User: The target is a cupin type-2 domain-containing protein from Actinomycetes.

Target sequence: MPTIASSATRRFELHGSVFTSYVSPTTSASTELCGWMLEVAPNTPGAEHAVSNEEMLLVLSGRLTVHIDGVSTTLGPGDVAQVPAGSNFRVHTEIDPARVWVATTVGLSAELPDGSTLTPPWAR

Starting antibody Fv: VH: EVQLVESGGGLIQPGGSLRLSCAASGLIFSGVHMHWVRQAPGKGLEWVSVLKSEGDIYYADSVKGRFTISRNNSKNTLYLQMNSLRAEDTAIYYCARDRLGTFLSWGQGTLVTVSS VL: DIQMTQSPSSVSASVGDRVTITCRASQGIRSKLAWYQQKPGKAPQLLIYAAKRLHSGVPPRFSGSGSGTDFTLTITSLQPEDFASYYCQQYHGPDTATFGGGTKVEIK

This is the structural model for those sequences.
Amino acid sequence: MPTIASSATRRFELHGSVFTSYVSPTTSASTELCGWMLEVAPNTPGAEHAVSNEEMLLVLSGRLTVHIDGVSTTLGPGDVAQVPAGSNFRVHTEIDPARVWVATTVGLSAELPDGSTLTPPWAR
Amino acid sequence: EVQLVESGGGLIQPGGSLRLSCAASGLIFSGVHMHWVRQAPGKGLEWVSVLKSEGDIYYADSVKGRFTISRNNSKNTLYLQMNSLRAEDTAIYYCARDRLGTFLSWGQGTLVTVSS
Amino acid sequence: DIQMTQSPSSVSASVGDRVTITCRASQGIRSKLAWYQQKPGKAPQLLIYAAKRLHSGVPPRFSGSGSGTDFTLTITSLQPEDFASYYCQQYHGPDTATFGGGTKVEIK
């Protein structure tokens, strides 16, 4: 059974957030799943974007406000957001930072606020 | 508003070459995946090629080795260089913008006829 | 490559009819399937993505279902503007796409 040590992860930064890739085709030779730790600094306003694949966001610590298709909900530790494929969503923090486990499937792409497409390196 | 306009179609003899252009507006051209899709007269849609925003290129087996996709970001223009044309390449050629794997924006197409 | 088998190739129907079109993938594609409508002389237009989610502005009489390999587009109460050709498209492979052969919906 493959295990992924924290020393074997890949770290990325984008817009003040830190993405630590644990499971992806490159990080772990995954064929189906992707998973990373997302760390969101305090007072991060976030940017609305869309993803090609369904995503699950599990809050491990702190507080995270998610906005999915016009509906906002504030999550704490143990709470989960399920983002449908193709939905627009934004995550942001106030005074509390957040650590979030994100799971999705291989082949993920994102549409950024300016309409351009990003293939997230933490999911490749 | 995204607009895509193809040009460069016409009549060509088998074995000939032709370059199609697709002028794009209303999008950040270098940041999107762009595709060519064709449709033979009276037939269905056939995917031809993609140029990914990160630069990766893929082709359908039916055109691999004969067609070359490229772009000029300063002109917001996608190209399809078609060499060694065959009768079965006769089709309306569309350019299409990829949004998360689906084709949300299409041009109106340009007709390529390969005939003796 | 992932092959997409679409049926029927054509269907004759009257306004108000229910029309069902099917699409089968040669391997599992999860829900990475789109449906397009194409009217004569026009480019295709996206109807449904993610197998069942309606694109913005698409009337609710259109619906999609299925996952894995078997997918269905349903039109519940056909309207005059729905006489067109319909295509499924897989986008499971991030680098390629494949269309079904198409279904022409004609007035009876």

Advisor: All structures and outcomes here come from computational prediction, with no experimental check.

User: Numbering each chain sequentially, with H: for heavy, L: for light and no prefix for the target, what does L:H92K/L:P94N do?

Advisor: It gives a predicted gain and becomes the baseline. Neither of these CDR-L3 positions has a steady target contact beforehand. L:Lys92 still has none, and L:Asn94 only grazes Gly107, so the contacts leave the gain unexplained.

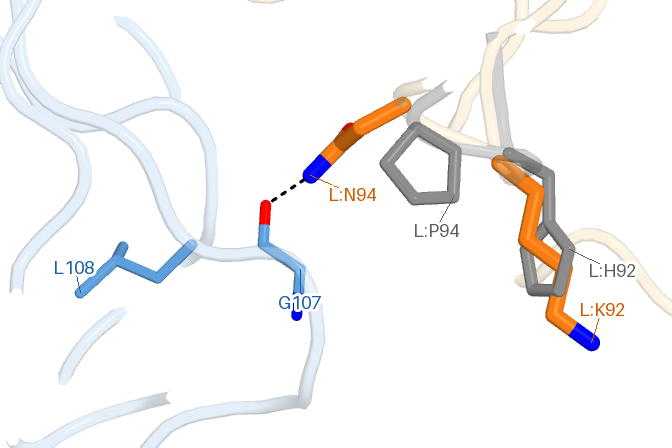
L:H92K/L:P94N near Gly107 and Leu108, with old side chains gray, new ones orange and target residues blue. The close-ups each come from a single predicted structure, whose polar contacts are dashed; the text goes by what most predictions agree on, which may be fewer bonds.

User: What about L:R30K/L:N94G?

Advisor: The calculation strongly disfavors it and finds no reliable pose. In the baseline, L:Arg30 of CDR-L1 rests against Thr105. Lysine keeps the charge but lacks the flat guanidinium group, while glycine may loosen CDR-L3. Either swap could be responsible.

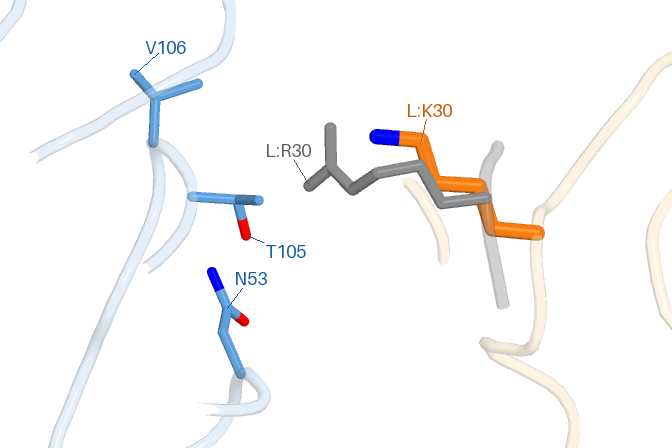
L:R30K near Asn53, Thr105 and Val106.

User: How does L:K32Y/L:R53F fare?

Advisor: It is a large predicted loss, with no dependable placement on the target. The baseline's L:Lys32 hydrogen-bonds to Asn53 and the Ser52 backbone. L:Arg53, in CDR-L2, forms a salt bridge with Asp69 and hydrogen bonds to Ser87 and the Ala85 backbone. Phenylalanine can supply neither charge nor side-chain hydrogen bonds, a plausible cause, though the tyrosine may contribute.

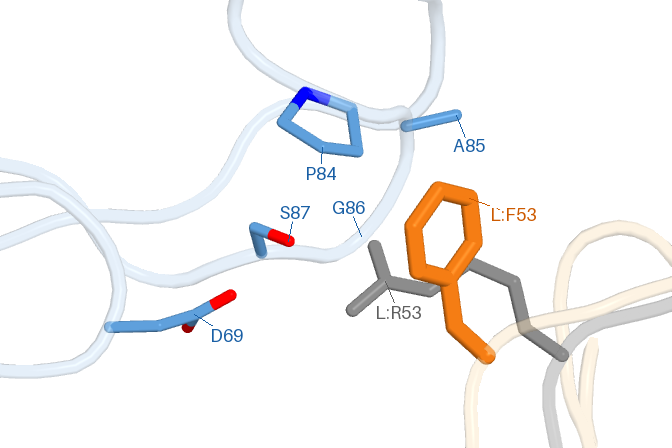
L:R53F near Asp69, Ala85, Gly86 and Ser87.

User: And H:G31K/H:S53V/L:K32N?

Advisor: This candidate ranks higher and is the new baseline. In CDR-H1, H:Lys31 keeps glycine's backbone hydrogen bond with Thr117 and adds packing against Ser116. H:Val53, like the serine, just brushes Thr117. L:Asn32 gives up lysine's hydrogen bonds, only skimming Ser52 and Asn53. Elsewhere, L:Ala50 settles against Ala85, and L:Arg53 against Gly86 and Ser87. The added packing may outweigh the lost bonds, but no single swap can take the credit.

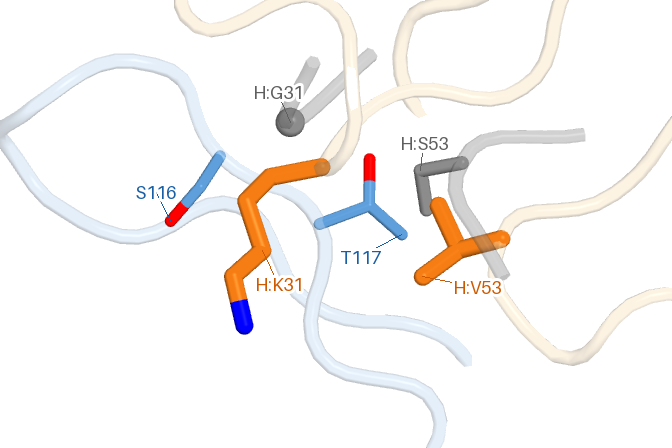
H:G31K/H:S53V near Ser116 and Thr117.

User: What happens with H:V32H/L:G93N?

Advisor: The pair is predicted to strengthen binding, so the baseline takes both swaps. H:His32 touches Gly115, Ser116 and Thr117 as lightly as valine does, and L:Asn93 makes faint new contact with Val106 and Gly107.

The benefit may be indirect. L:Asn94 now hydrogen-bonds to Ser52 and the Gly107 backbone, and H:Val53 packs against Thr117. In exchange, H:Ile28 leaves Asp114, and H:Arg97 loses its salt bridge with Glu111 and its hydrogen bond to the Gly115 backbone.

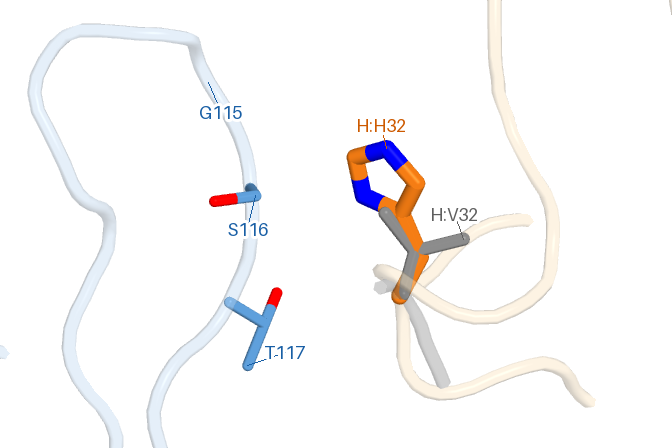
H:V32H near Gly115, Ser116 and Thr117.

User: How about H:H32Y/H:E54Y/H:D56S?

Advisor: It ranks lower, and the baseline stays. H:Tyr32 packs more fully against Gly115 and Ser116, and L:Lys92 picks up a salt bridge with Glu32. In CDR-H2, however, H:Tyr54 keeps glutamate's packing on Thr119 and Arg124 without its hydrogen bond to Thr119, and H:Ser56 drops aspartate's salt bridge with Arg124. Removing acidic side chains beside that positive charge probably costs more than the new contacts return.

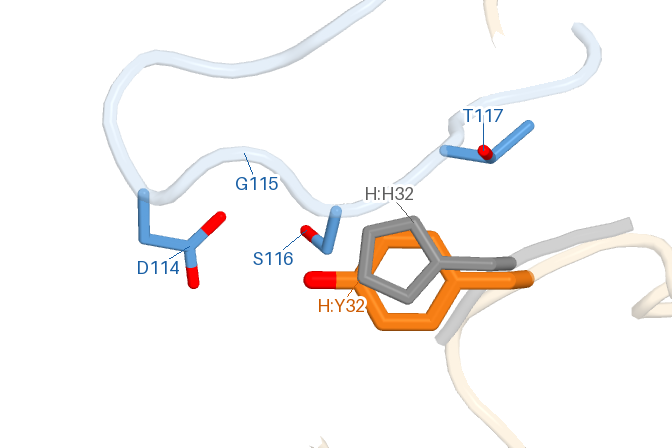
H:H32Y near Asp114, Gly115, Ser116 and Thr117.

User: What does L:R30Y/L:N32D do?

Advisor: It is predicted to weaken binding sharply, and the pose changes. In the baseline, L:Arg30 packs against and hydrogen-bonds to Thr105, while L:Asn32 has by now formed a hydrogen bond to Asn53. Here L:Tyr30 instead lies against Pro45 and His92, hydrogen-bonding to the latter, and L:Asp32 pairs with Arg90. This suggests that the original CDR-L1 contacts help hold the antibody at its site.

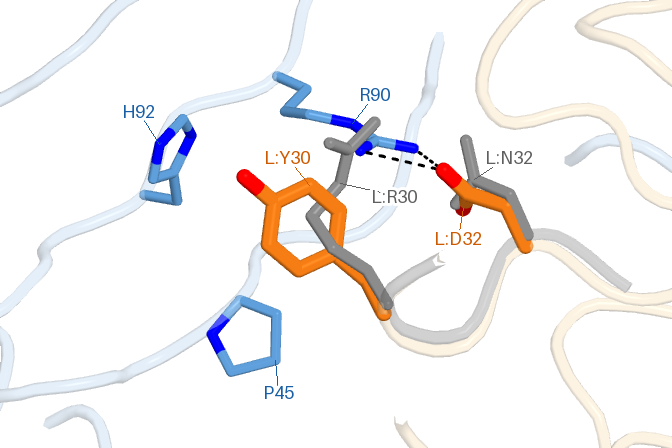
L:R30Y/L:N32D near Pro45, Arg90 and His92, with the old binder overlaid on the new pose.

User: And H:L100F/L:N94Q?

Advisor: A large predicted loss follows. H:Leu100, in CDR-H3, nestles against Ala50, Val51, Ser52 and Ala110, and phenylalanine keeps these while reaching Glu111. L:Gln94 still hydrogen-bonds to Ser52 but trades the Gly107 backbone for Asn53.

L:Arg30 and L:Lys92 gain salt bridges with Glu32, yet L:Asn32 loses its bond to Asn53, and L:Arg53 its bonds to Asp69 and Ser87. The larger side chains may nudge the light chain out of position.

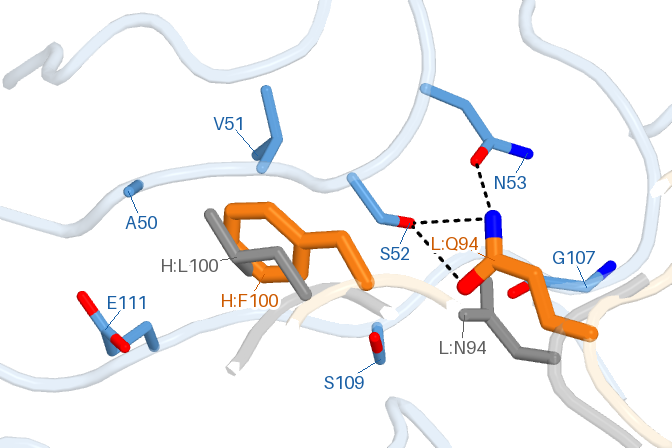
H:L100F/L:N94Q near Ala50, Val51, Ser52, Asn53, Gly107 and Glu111.

User: What of H:R99Q/H:L100M/L:R53S?

Advisor: It ranks far lower, without a trustworthy pose. The baseline's H:Arg99 packs against Glu111 and forms a salt bridge with it, which neutral glutamine cannot do. Serine likewise cannot replace L:Arg53's charge opposite Asp69, and methionine is more flexible than H:Leu100. The lost charge pairing is a likely cause, though the effects cannot be separated.

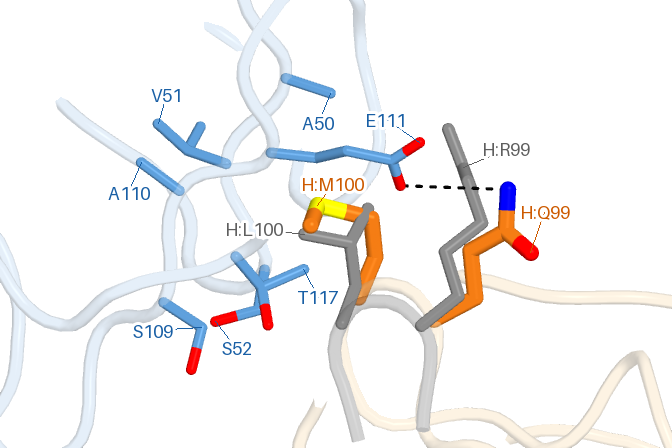
H:R99Q/H:L100M near Ala50, Val51, Ser52, Ala110 and Glu111.

User: How does L:K92Y/L:N93S compare?

Advisor: It is heavily disfavored by the calculation. L:Tyr92 hydrogen-bonds to Glu32, which lysine only grazes, and H:His33 gains a hydrogen bond to Ser109. L:Ser93 loses asparagine's light touch on Val106 and Gly107, and L:Asn32 lets go of Asn53. These modest changes do not readily account for so large a drop.

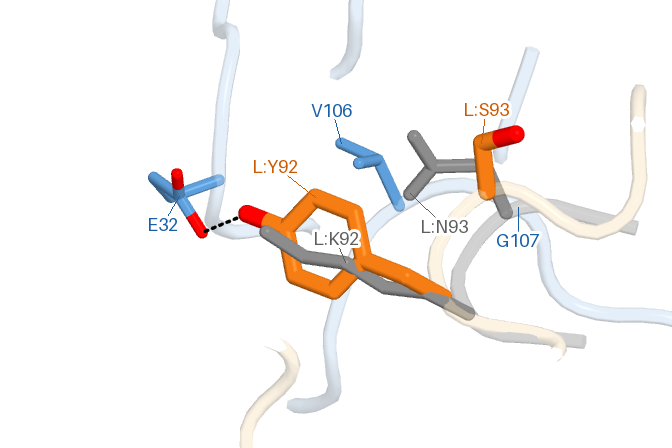
L:K92Y/L:N93S near Glu32, Val106 and Gly107.

User: What about H:H32L/H:H33S?

Advisor: The ranking is essentially unchanged, so the baseline stands. H:Leu32 brushes only Gly115, and H:Ser33 reduces histidine's packing on Thr117 to a light touch. L:Asn94 also loses its bond to Ser52. Meanwhile, H:Arg97 recovers its bonds to Glu111 and Gly115, and L:Arg53 packs against Ser87, which may balance the losses.

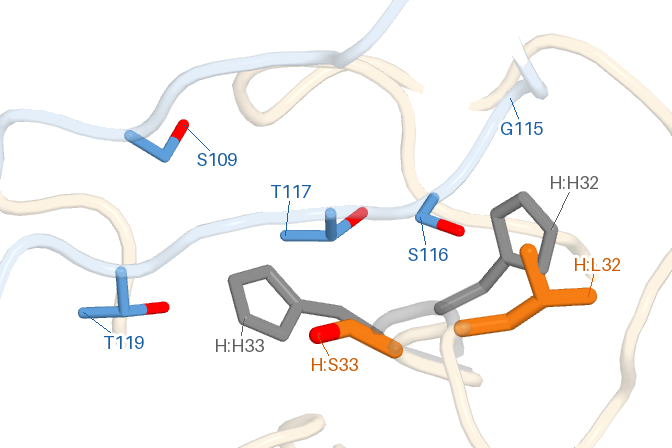
H:H32L/H:H33S near Ser109, Gly115, Ser116, Thr117 and Thr119.

User: And L:R30P/L:Y49R?

Advisor: That is a predicted loss. L:Pro30 retains none of arginine's contact with Thr105. In the framework, L:Arg49 hydrogen-bonds to the backbone of Gly86, a residue the tyrosine only skims. H:His33 also bonds to Ser109, H:Leu100 reaches Glu111, and L:Lys92 pairs with Glu32. Apparently these additions do not make up for losing Thr105 or for proline's constraint on the loop.

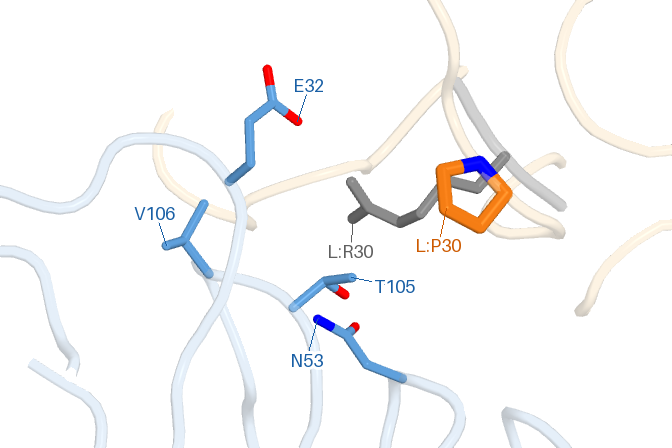
L:R30P near Glu32, Asn53, Thr105 and Val106.

User: What does H:L100I/L:R30V/L:Y49S give?

Advisor: The calculation puts it far below the baseline. H:Ile100 packs against Ser52, Ala110 and Glu111 but misses Ala50 and Val51, perhaps because it branches closer to the backbone than leucine. L:Val30 scarcely reaches Thr105 and has no polar group to bond with it, and L:Ser49 loses the slight contact with Gly86. A new salt bridge between H:Glu54 and Arg124 does not appear to compensate.

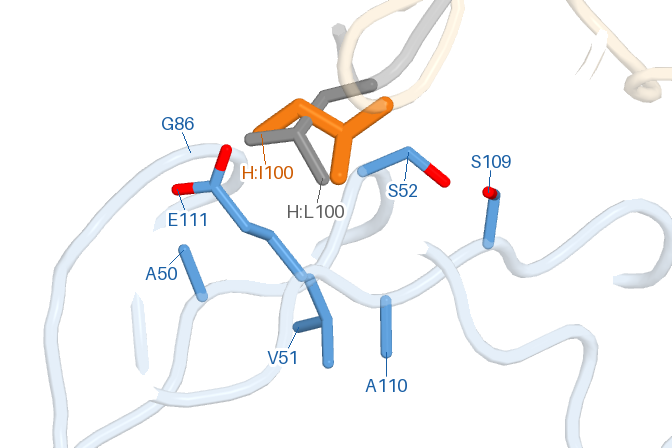
H:L100I near Ala50, Val51, Ser52, Ala110 and Glu111.

User: How about H:D98F/H:L100F?

Advisor: Predicted binding falls steeply, and no credible pose emerges. In the baseline, H:Asp98 only grazes Thr117, though it could help shape CDR-H3. Two bulky rings may distort that loop or crowd the patch where H:Leu100 sits.

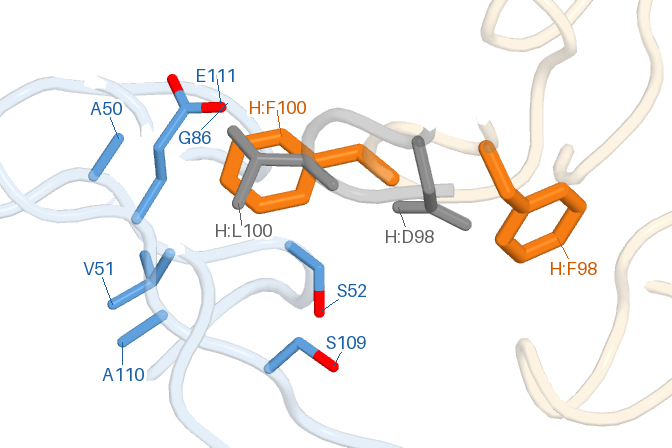
H:D98F/H:L100F near Ala50, Val51, Ser52, Ala110 and Glu111.

User: Which design comes out best, and what does this target want?

Advisor: The best carries H:G31K/H:V32H/H:S53V and L:K32N/L:H92K/L:G93N/L:P94N. It ranks far above the start, and its interface is predicted with confidence.

Final design: VH: EVQLVESGGGLIQPGGSLRLSCAASGLIFSKHHMHWVRQAPGKGLEWVSVLKVEGDIYYADSVKGRFTISRNNSKNTLYLQMNSLRAEDTAIYYCARDRLGTFLSWGQGTLVTVSS VL: DIQMTQSPSSVSASVGDRVTITCRASQGIRSNLAWYQQKPGKAPQLLIYAAKRLHSGVPPRFSGSGSGTDFTLTITSLQPEDFASYYCQQYKNNDTATFGGGTKVEIK

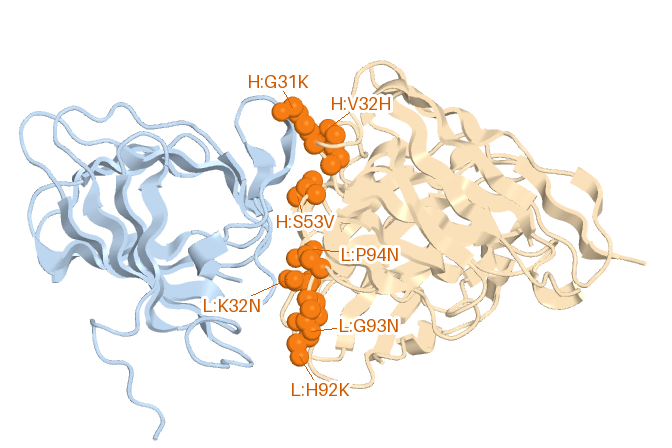
The whole final complex, with the target pale blue, the binder pale orange and side chains that differ from the start as orange spheres.

The predictions favor a leucine-shaped hydrophobic side chain at H:100, against Ala50, Val51, Ser52 and Ala110. Around it they favor matched charges: H:Arg99 opposite Glu111, L:Arg53 opposite Asp69 and the Ala85 to Ser87 stretch, and acidic H:Glu54 and H:Asp56 by Thr119 and Arg124.

The preferred polar contacts come from L:Arg30 at Thr105, L:Asn32 at Asn53, and L:Asn94 at Ser52 and Gly107, with L:Lys92 and L:Asn93 kept alongside. The strand holding Ser116 and Thr117 takes a backbone hydrogen bond and packing from H:Lys31, plus packing from H:Val53 and H:His33, although H:32 and H:33 tolerate some change.

Since the swaps come in groups, each position's role is an inference. Still, the predictions argue against replacing H:Leu100, L:Arg30 or L:Arg53, stripping the acids from CDR-H2, or giving up these contacts for new bonds to Glu32.